Q: The target is the bacterial copper-sensing transcriptional repressor CsoR.

Target sequence: MDRKEALQYLKTARGQTDAVIKMVEGGKYCIDISKQILACIALLKKANVNILNSHLQSCVKKAISSRDGEDIERKLKELAEIIEYLNKVL

Starting minibinder: SSGSEELEAEIARRSRRILRGNRKVARRFRRLLKQLRRDPGSRALKAQVRRAIRVLQALIREANEVLSLQ

In silico complex, binder last:
């Protein structure tokens, strides 16, 4: 399980947000600013999906290896919950 | 321009398919939960879980592809 991709997306979005702040302060054209804001939003969405996917993969791995029916049940409930949440963020 | 509209339409179509697929997988997991409570050691049920997980993984890959188009 590796959150490095999510961290990289977040760090890139932070840097691009800083750049957008400078564009606003410098009076840049509104559409140019808007395009950069949309790019930041896309990076944040990728980070969010990466976090959810990392957790899903961990949950899947644990469910496949479990011998305990109650543990498997708990993992399947969690998987269903995360899938439904993922639909909200897509 | 028509190229941008075609891309947006394709993104929308793929997104709707992903959302439907996710709902189907969630329903399948809920059904498997009920069966697993009755027979927690079933090899057949575990195989069904693995298949549903592969479908989920494919849907996630597709979602990442669609996000990359935006």
């Amino acid at each position: 399980m590796d959150r490095k991709e999510a961290l990289q997306y977040l760090k890139t979005a932070r840097g691009q947000t800083d750049a957008v702040i400078k564009m606003v302060e410098g009076g840049k054209y509104c559409i140019d600013i808007s395009k950069q804001i949309l790019a930041c939003i896309a990076l944040l969405k990728k980070a969010n999906v990466n976090i959810l996917n990392s957790h899903l993969q961990s949950c899947v791995k644990k469910a496949i290896s479990s011998r305990d029916g109650e543990d498997i049940e708990r993992k399947l409930k969690e998987l269903a919950e995360i899938i439904e949440y993922l639909n909200k963020v897509l | 321009s028509s190229g941008s509209e075609e891309l947006e339409a394709e993104i929308a179509r793929r997104s709707r398919r992903i959302l439907r697929g996710n709902r189907k997988v969630a329903r399948r997991f809920r059904r498997l939960l009920k069966q697993l409570r009755r027979d927690p050691g079933s090899r057949a049920l575990k195989a069904q879980v693995r298949r549903a997980i592969r479908v989920l993984q494919a849907l996630i890959r597709e979602a990442n592809e669609v996000l990359s188009l935006q």

All structures and binding effects here, however plausible, are computed rather than measured.

Is the binder with L to G at position 56 worth pursuing?

A: No, it is predicted to bind worse. The binder's L56, on helix 2, rests against target I83, and with glycine no reliable binding arrangement emerges. Glycine probably both removes that packing and loosens the helix. The starting design remains the template, the best so far.

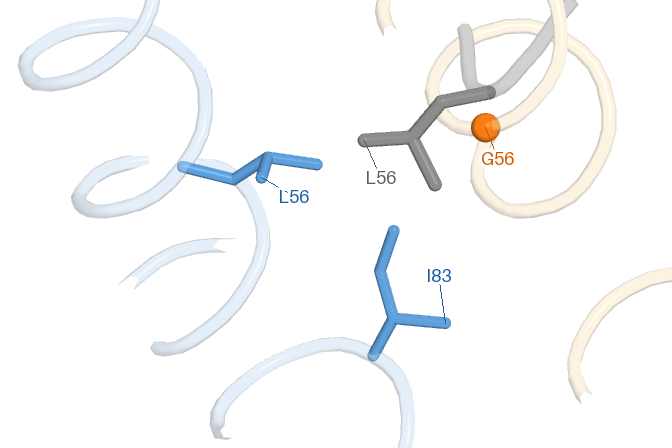
L to G at position 56 near target L56 and I83, with the old side chain gray, the new orange and target residues blue. Dashes in these pictures mark polar contacts in a single prediction; the text counts only contacts that most of the models share.

Q: R to N at position 37: keep or toss, binding-wise?

A: Toss; predicted binding worsens. The binder's R37, on helix 1, packs against target E73 and forms a salt bridge with it. Short, neutral asparagine cannot supply that charge pairing, though the candidate's placement is too uncertain to establish the cause.

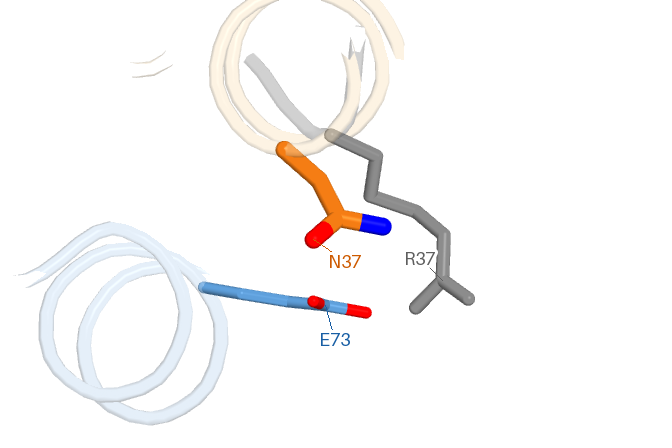
R to N at position 37, overlaid on the template's pose beside target E73.

Q: Do R to A at position 37 and L to W at position 56 together favour binding or disfavour it?

A: They favour it in the prediction, and this becomes the template. Binder A37 gives up the salt bridge but sits against target G69 and E73. Binder W56 keeps target I83, reaches target L56 and L86, and hydrogen-bonds to target N53. Elsewhere, binder P40 gains target R67 and I72, while binder F29 loses target L79. Tryptophan's broad ring and NH seem suited to a hydrophobic patch with a polar edge, but neither replacement can be credited alone.

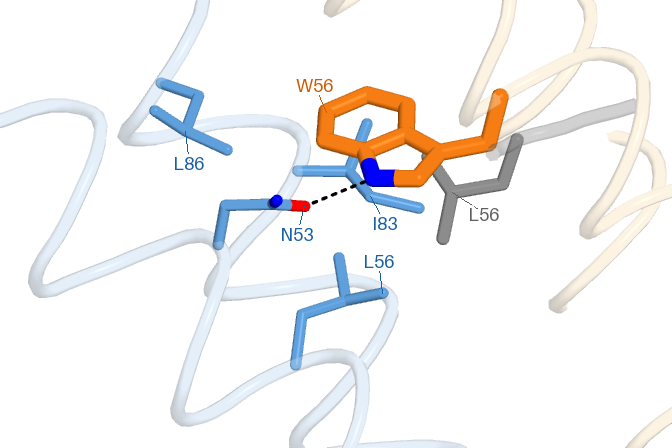
L to W at position 56 among target N53, L56, I83 and L86.

Q: Is W to R at position 56 worth pursuing?

A: No, it is expected to bind worse, and no convincing complex forms. Arginine is also large, but it probably brings an unwelcome charge to target L56, I83 and L86, where the ring lies.

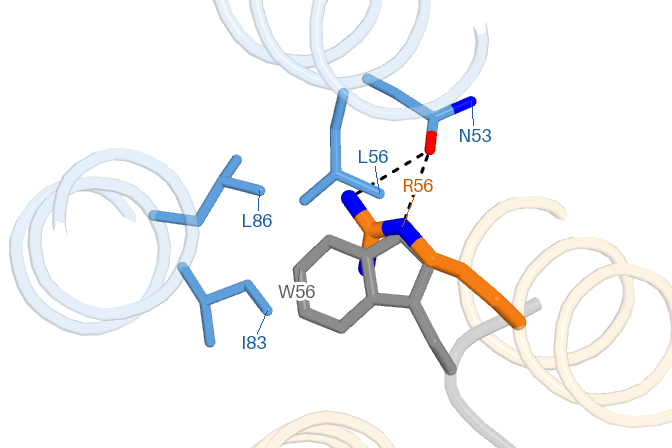
W to R at position 56 with target N53, L56, I83 and L86.

Q: P to Y at position 40: keep or toss?

A: Toss; modelled binding worsens sharply. P40, in the binder's loop, nestles against target R67 and I72, whereas the tyrosine candidate has no dependable placement. The larger ring may crowd the site, or the loop may need proline's rigidity.

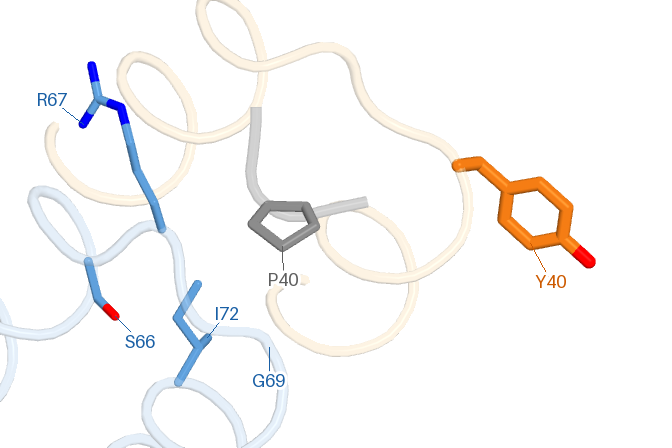
P to Y at position 40, overlaid on the template's pose near target S66, R67, G69 and I72.

Q: Does L to Y at position 19 favour binding or disfavour it?

A: Neither, the prediction suggests. Both side chains lean from helix 1 onto target N87, so the ring finds no new partner. Binder F29 regains target L79 without evident benefit, and the template keeps leucine.

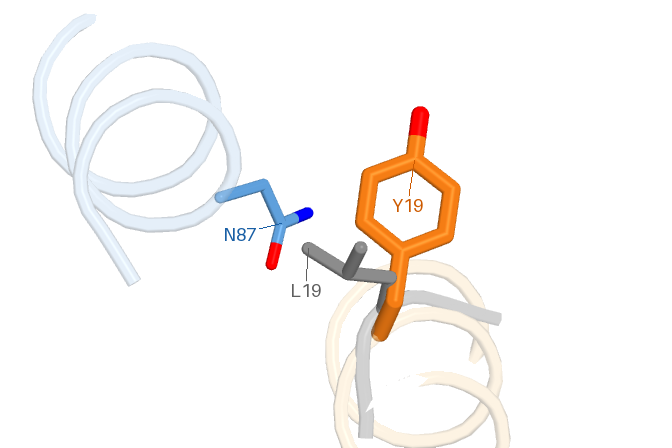
L to Y at position 19 beside target N87.

Q: Is N to K at position 22 worth pursuing?

A: No, computed binding is weaker. The binder's N22 touches target N87 and hydrogen-bonds to it. Longer, charged lysine probably cannot reproduce this close pairing of amides, although its own contacts are uncertain.

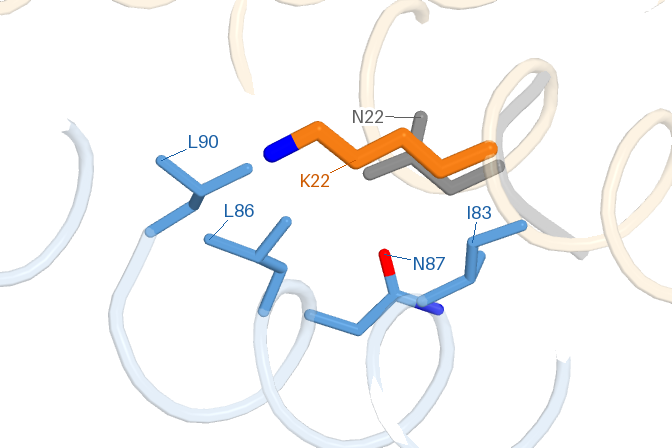
N to K at position 22, overlaid on the template's pose near target I83, L86, N87 and L90.

Q: I to F at position 18 with A to M at position 63: keep or toss?

A: Either; predicted binding is about the same, so the template stands. Binder F18 settles against target L90, which isoleucine only grazes, while binder M63 loses alanine's contact with that residue. Binder F29 gains target L79, but it and binder W56 lose target I83, and binder N22 stops packing against target N87. The gains and losses may cancel.

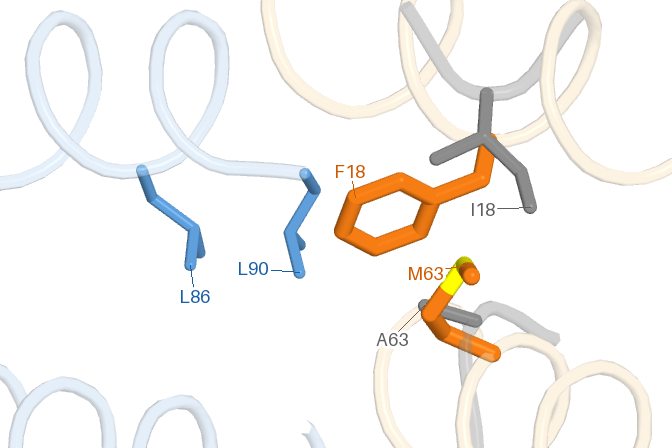
I to F at position 18 and A to M at position 63 near target L86 and L90.

Q: Does N to F at position 64 favour binding or disfavour it?

A: Neither, as modelled. The binder's N64, on helix 2, only brushes target K46 and V49. Phenylalanine lies against these and target Y9 and N50 too. The contacts do not explain why this brings no gain, and asparagine stays.

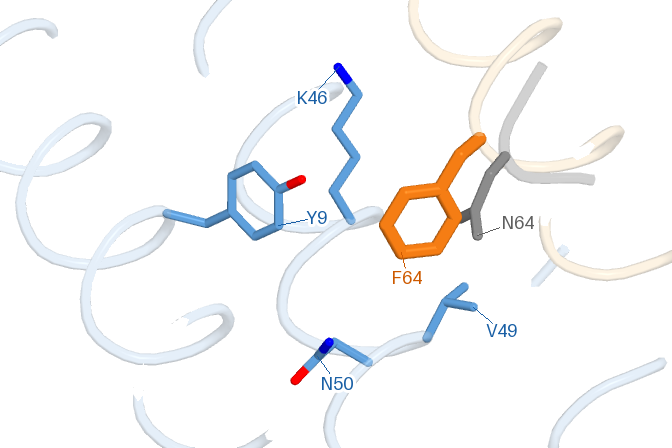
N to F at position 64 among target Y9, K46, V49 and N50.

Q: Is L to H at position 19 with L to D at position 67 worth pursuing?

A: Not for binding; the prediction is essentially unchanged. Binder H19 shifts from target N87 to L90, hydrogen-bonding to its backbone. Binder D67 forms a salt bridge with target K45 but loses target K46. Meanwhile, binder N22 lets go of target N87, and binder I60 trades target N53 for L90. The new polar links may only offset what is lost, and neither replacement carries forward.

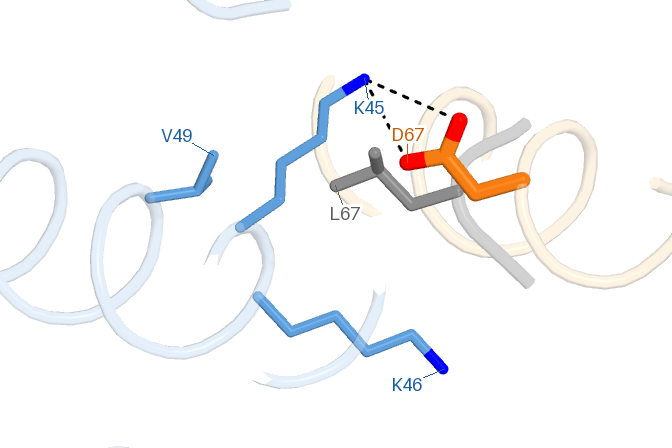
L to D at position 67 near target K45, K46 and V49.

Q: L to Y at position 32 with I to V at position 60: keep or toss?

A: Either; expected binding hardly moves, and the template stays. Binder L32 scarcely reaches target L76, and tyrosine finds no lasting partner. Binder V60 meets target N53 just as isoleucine does, so the lost carbon seems dispensable.

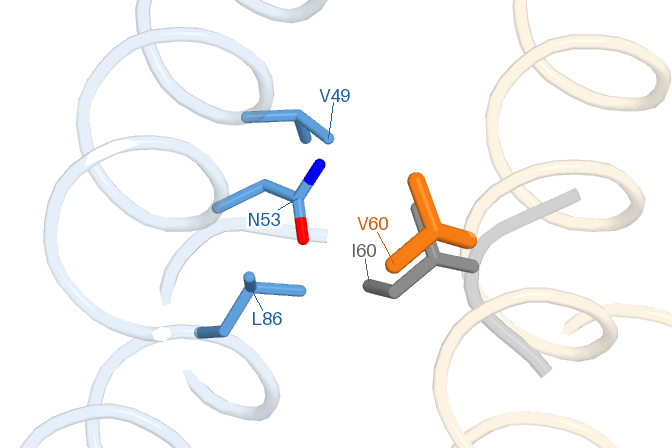
I to V at position 60 near target V49, N53 and L86.

Q: Does I to N at position 53 favour binding or disfavour it?

A: It strongly favours predicted binding and gives the new template. The binder's I53, on helix 2, packs against target V60. Asparagine preserves that contact and adds a hydrogen bond to target Q57, which isoleucine's side chain cannot make. Binder F29 also gains target V60 and L79, and binder Q57 meets target Q57, though binder N22 loses its packing against target N87. An amide probably suits this boundary between nonpolar and polar surface, and may help seat both helices.

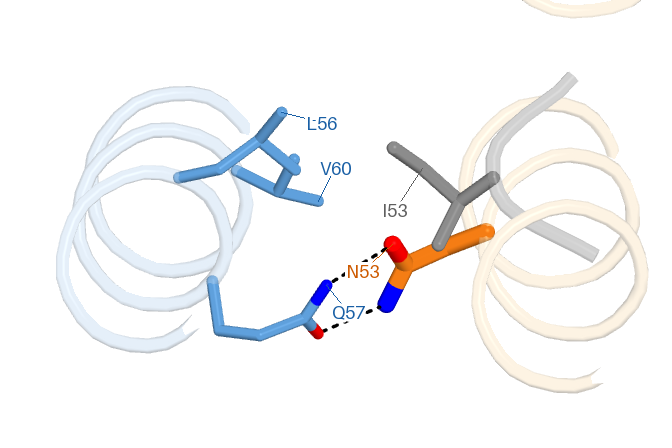
I to N at position 53 with target L56, Q57 and V60.

Q: Is A to Q at position 63 worth pursuing?

A: Not for binding, which is computed to be much the same. Glutamine reaches target L90, which alanine only skims, and binder L33 picks up target I72. Contact with the target's terminal residue may be worth little, and alanine remains.

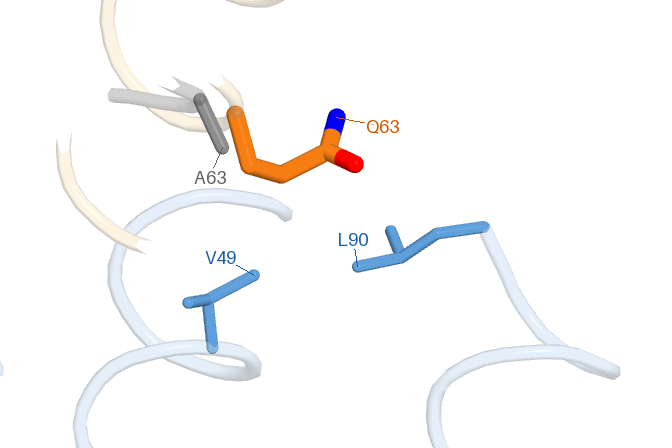
A to Q at position 63 near target V49 and L90.

Q: K to F at position 46: keep or toss?

A: Toss; binding is predicted to worsen. The binder's K46, early in helix 2, lies along target I64 and hydrogen-bonds to its backbone. Phenylalanine retains the packing, but its ring has no donor. Losing that bond probably explains the decline, even though binder N22 recovers its packing against target N87.

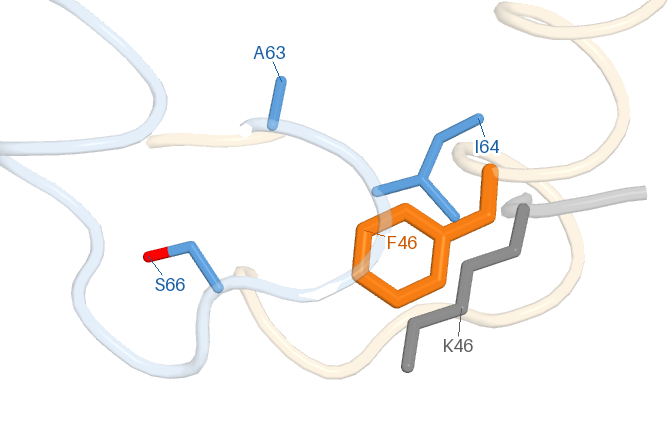
K to F at position 46 near target A63, I64 and S66.

Q: Does K to R at position 34 favour binding or disfavour it?

A: Neither, it seems from the prediction. The binder's K34 rests on target L76, while arginine makes only glancing contact and keeps the positive charge. That packing appears to matter little, and lysine stays.

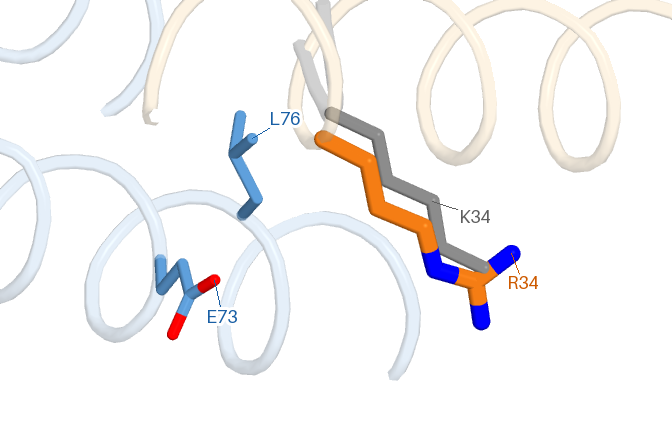
K to R at position 34 near target E73 and L76.

Q: Is L to G at position 33 worth pursuing?

A: Yes, it is predicted to bind better and becomes the template. The binder's L33 presses on target L76, whereas glycine hardly reaches target E73 or L76. Nearby, binder F29, K34 and A37 lose target V60, L76 and G69, respectively. Earlier in helix 1, however, binder L19 gains a backbone hydrogen bond to target N87, and binder N22 packs against target I83 and N87. Removing bulk may let the helix settle differently, outweighing glycine's usual cost to helix stability.

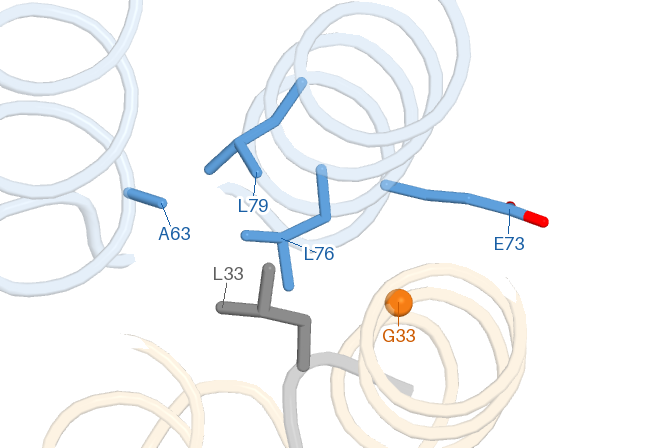
L to G at position 33 with target A63, E73, L76 and L79.

Q: K to R at position 34 on this template: keep or toss?

A: Either; modelled binding is about the same. Both side chains now merely graze target E73, and neither forms a salt bridge with it despite the opposite charge. The template keeps lysine.

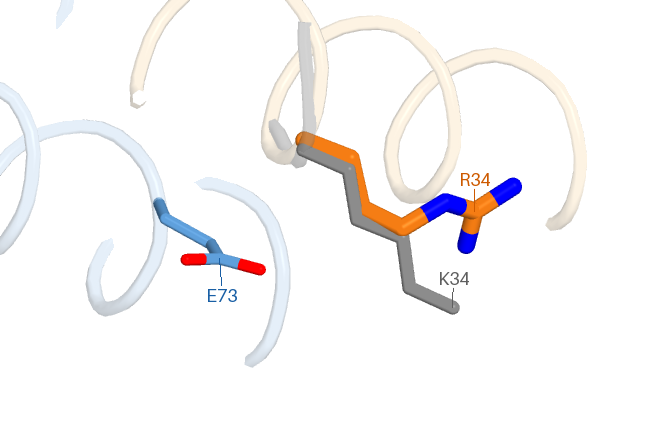
K to R at position 34 beside target E73.

Q: Does I to A at position 60 favour binding or disfavour it?

A: It favours computed binding, and this candidate becomes the template. The binder's I60 sits against target V49, while alanine touches target M1 instead. Binder N64 now packs against target K46 and V49, and binder Q57 against target Q57. A small, helix-friendly residue may let its neighbours approach more closely. Valine, seen only in a paired replacement on an earlier template, may still be too bulky for that.

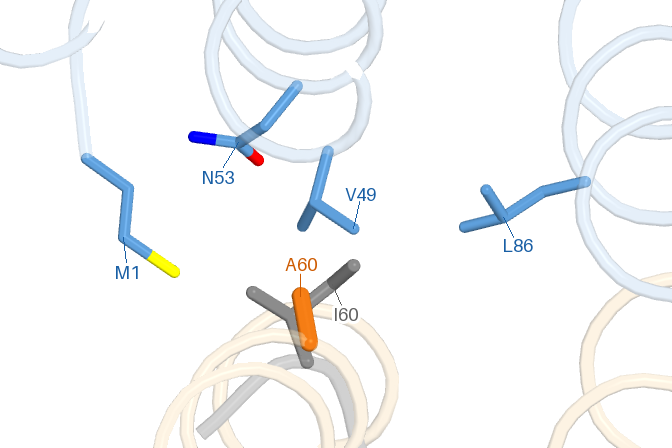
I to A at position 60 with target M1, V49, N53 and L86.

Q: Is N to H at position 64 worth pursuing?

A: Not for binding; it is predicted to stay level, so asparagine remains. The binder's N64 already contacts target K46 and V49 and hydrogen-bonds to target N50. Histidine keeps all this, reaches target M1 and Y9, and hydrogen-bonds to the backbone of target K46. As with phenylalanine, the extra contacts leave the flat outcome unexplained.

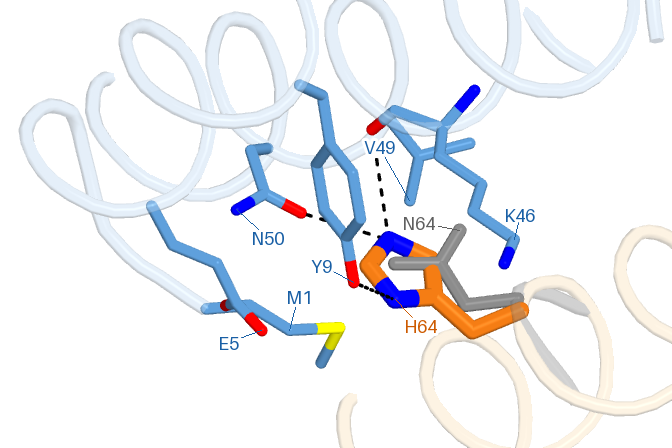
N to H at position 64 among target M1, E5, Y9, K46, V49 and N50.

Q: Which candidate is best overall?

A: The one combining L to G at position 33, R to A at position 37, I to N at position 53, L to W at position 56 and I to A at position 60. It is predicted to bind far better than the start, with a confidently modelled interface.

Its sequence is: SSGSEELEAEIARRSRRILRGNRKVARRFRRLGKQLARDPGSRALKAQVRRANRVWQALAREANEVLSLQ

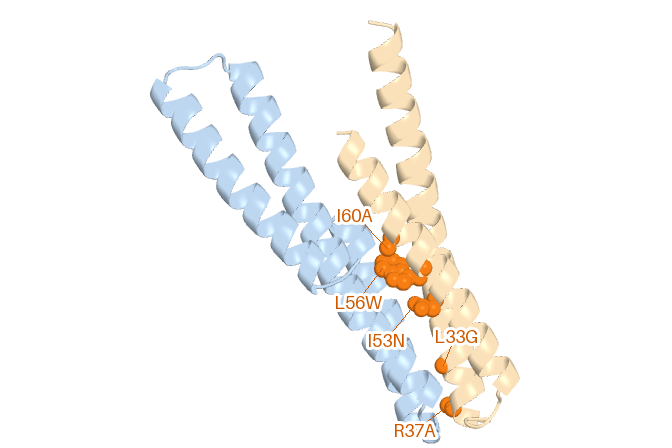
The whole final complex, with the target pale blue, the binder pale orange and side chains that differ from the start as orange spheres.

Q: What does this target want from a binder?

A: The predictions favour a hydrophobic centre bordered by hydrogen bonds. In the centre, the binder's aromatic W56 covers target L56, I83 and L86 while bonding to target N53, and binder F29 covers target L79 and I83. Around it, the binder's short amides N53 and N22 pair with target Q57 and N87, respectively. Binder K46 donates hydrogen bonds to the target backbone at I64 and S66, and binder R30 forms a salt bridge with target E84.

They also favour small residues at binder positions 33 and 60, proline at 40, and alanine at 37 when it accompanies W56. Added contacts at binder positions 63 and 64 bring no clear predicted gain. The replacements to avoid are glycine or arginine at 56, lysine at 22, asparagine at 37, phenylalanine at 46 and especially tyrosine at 40.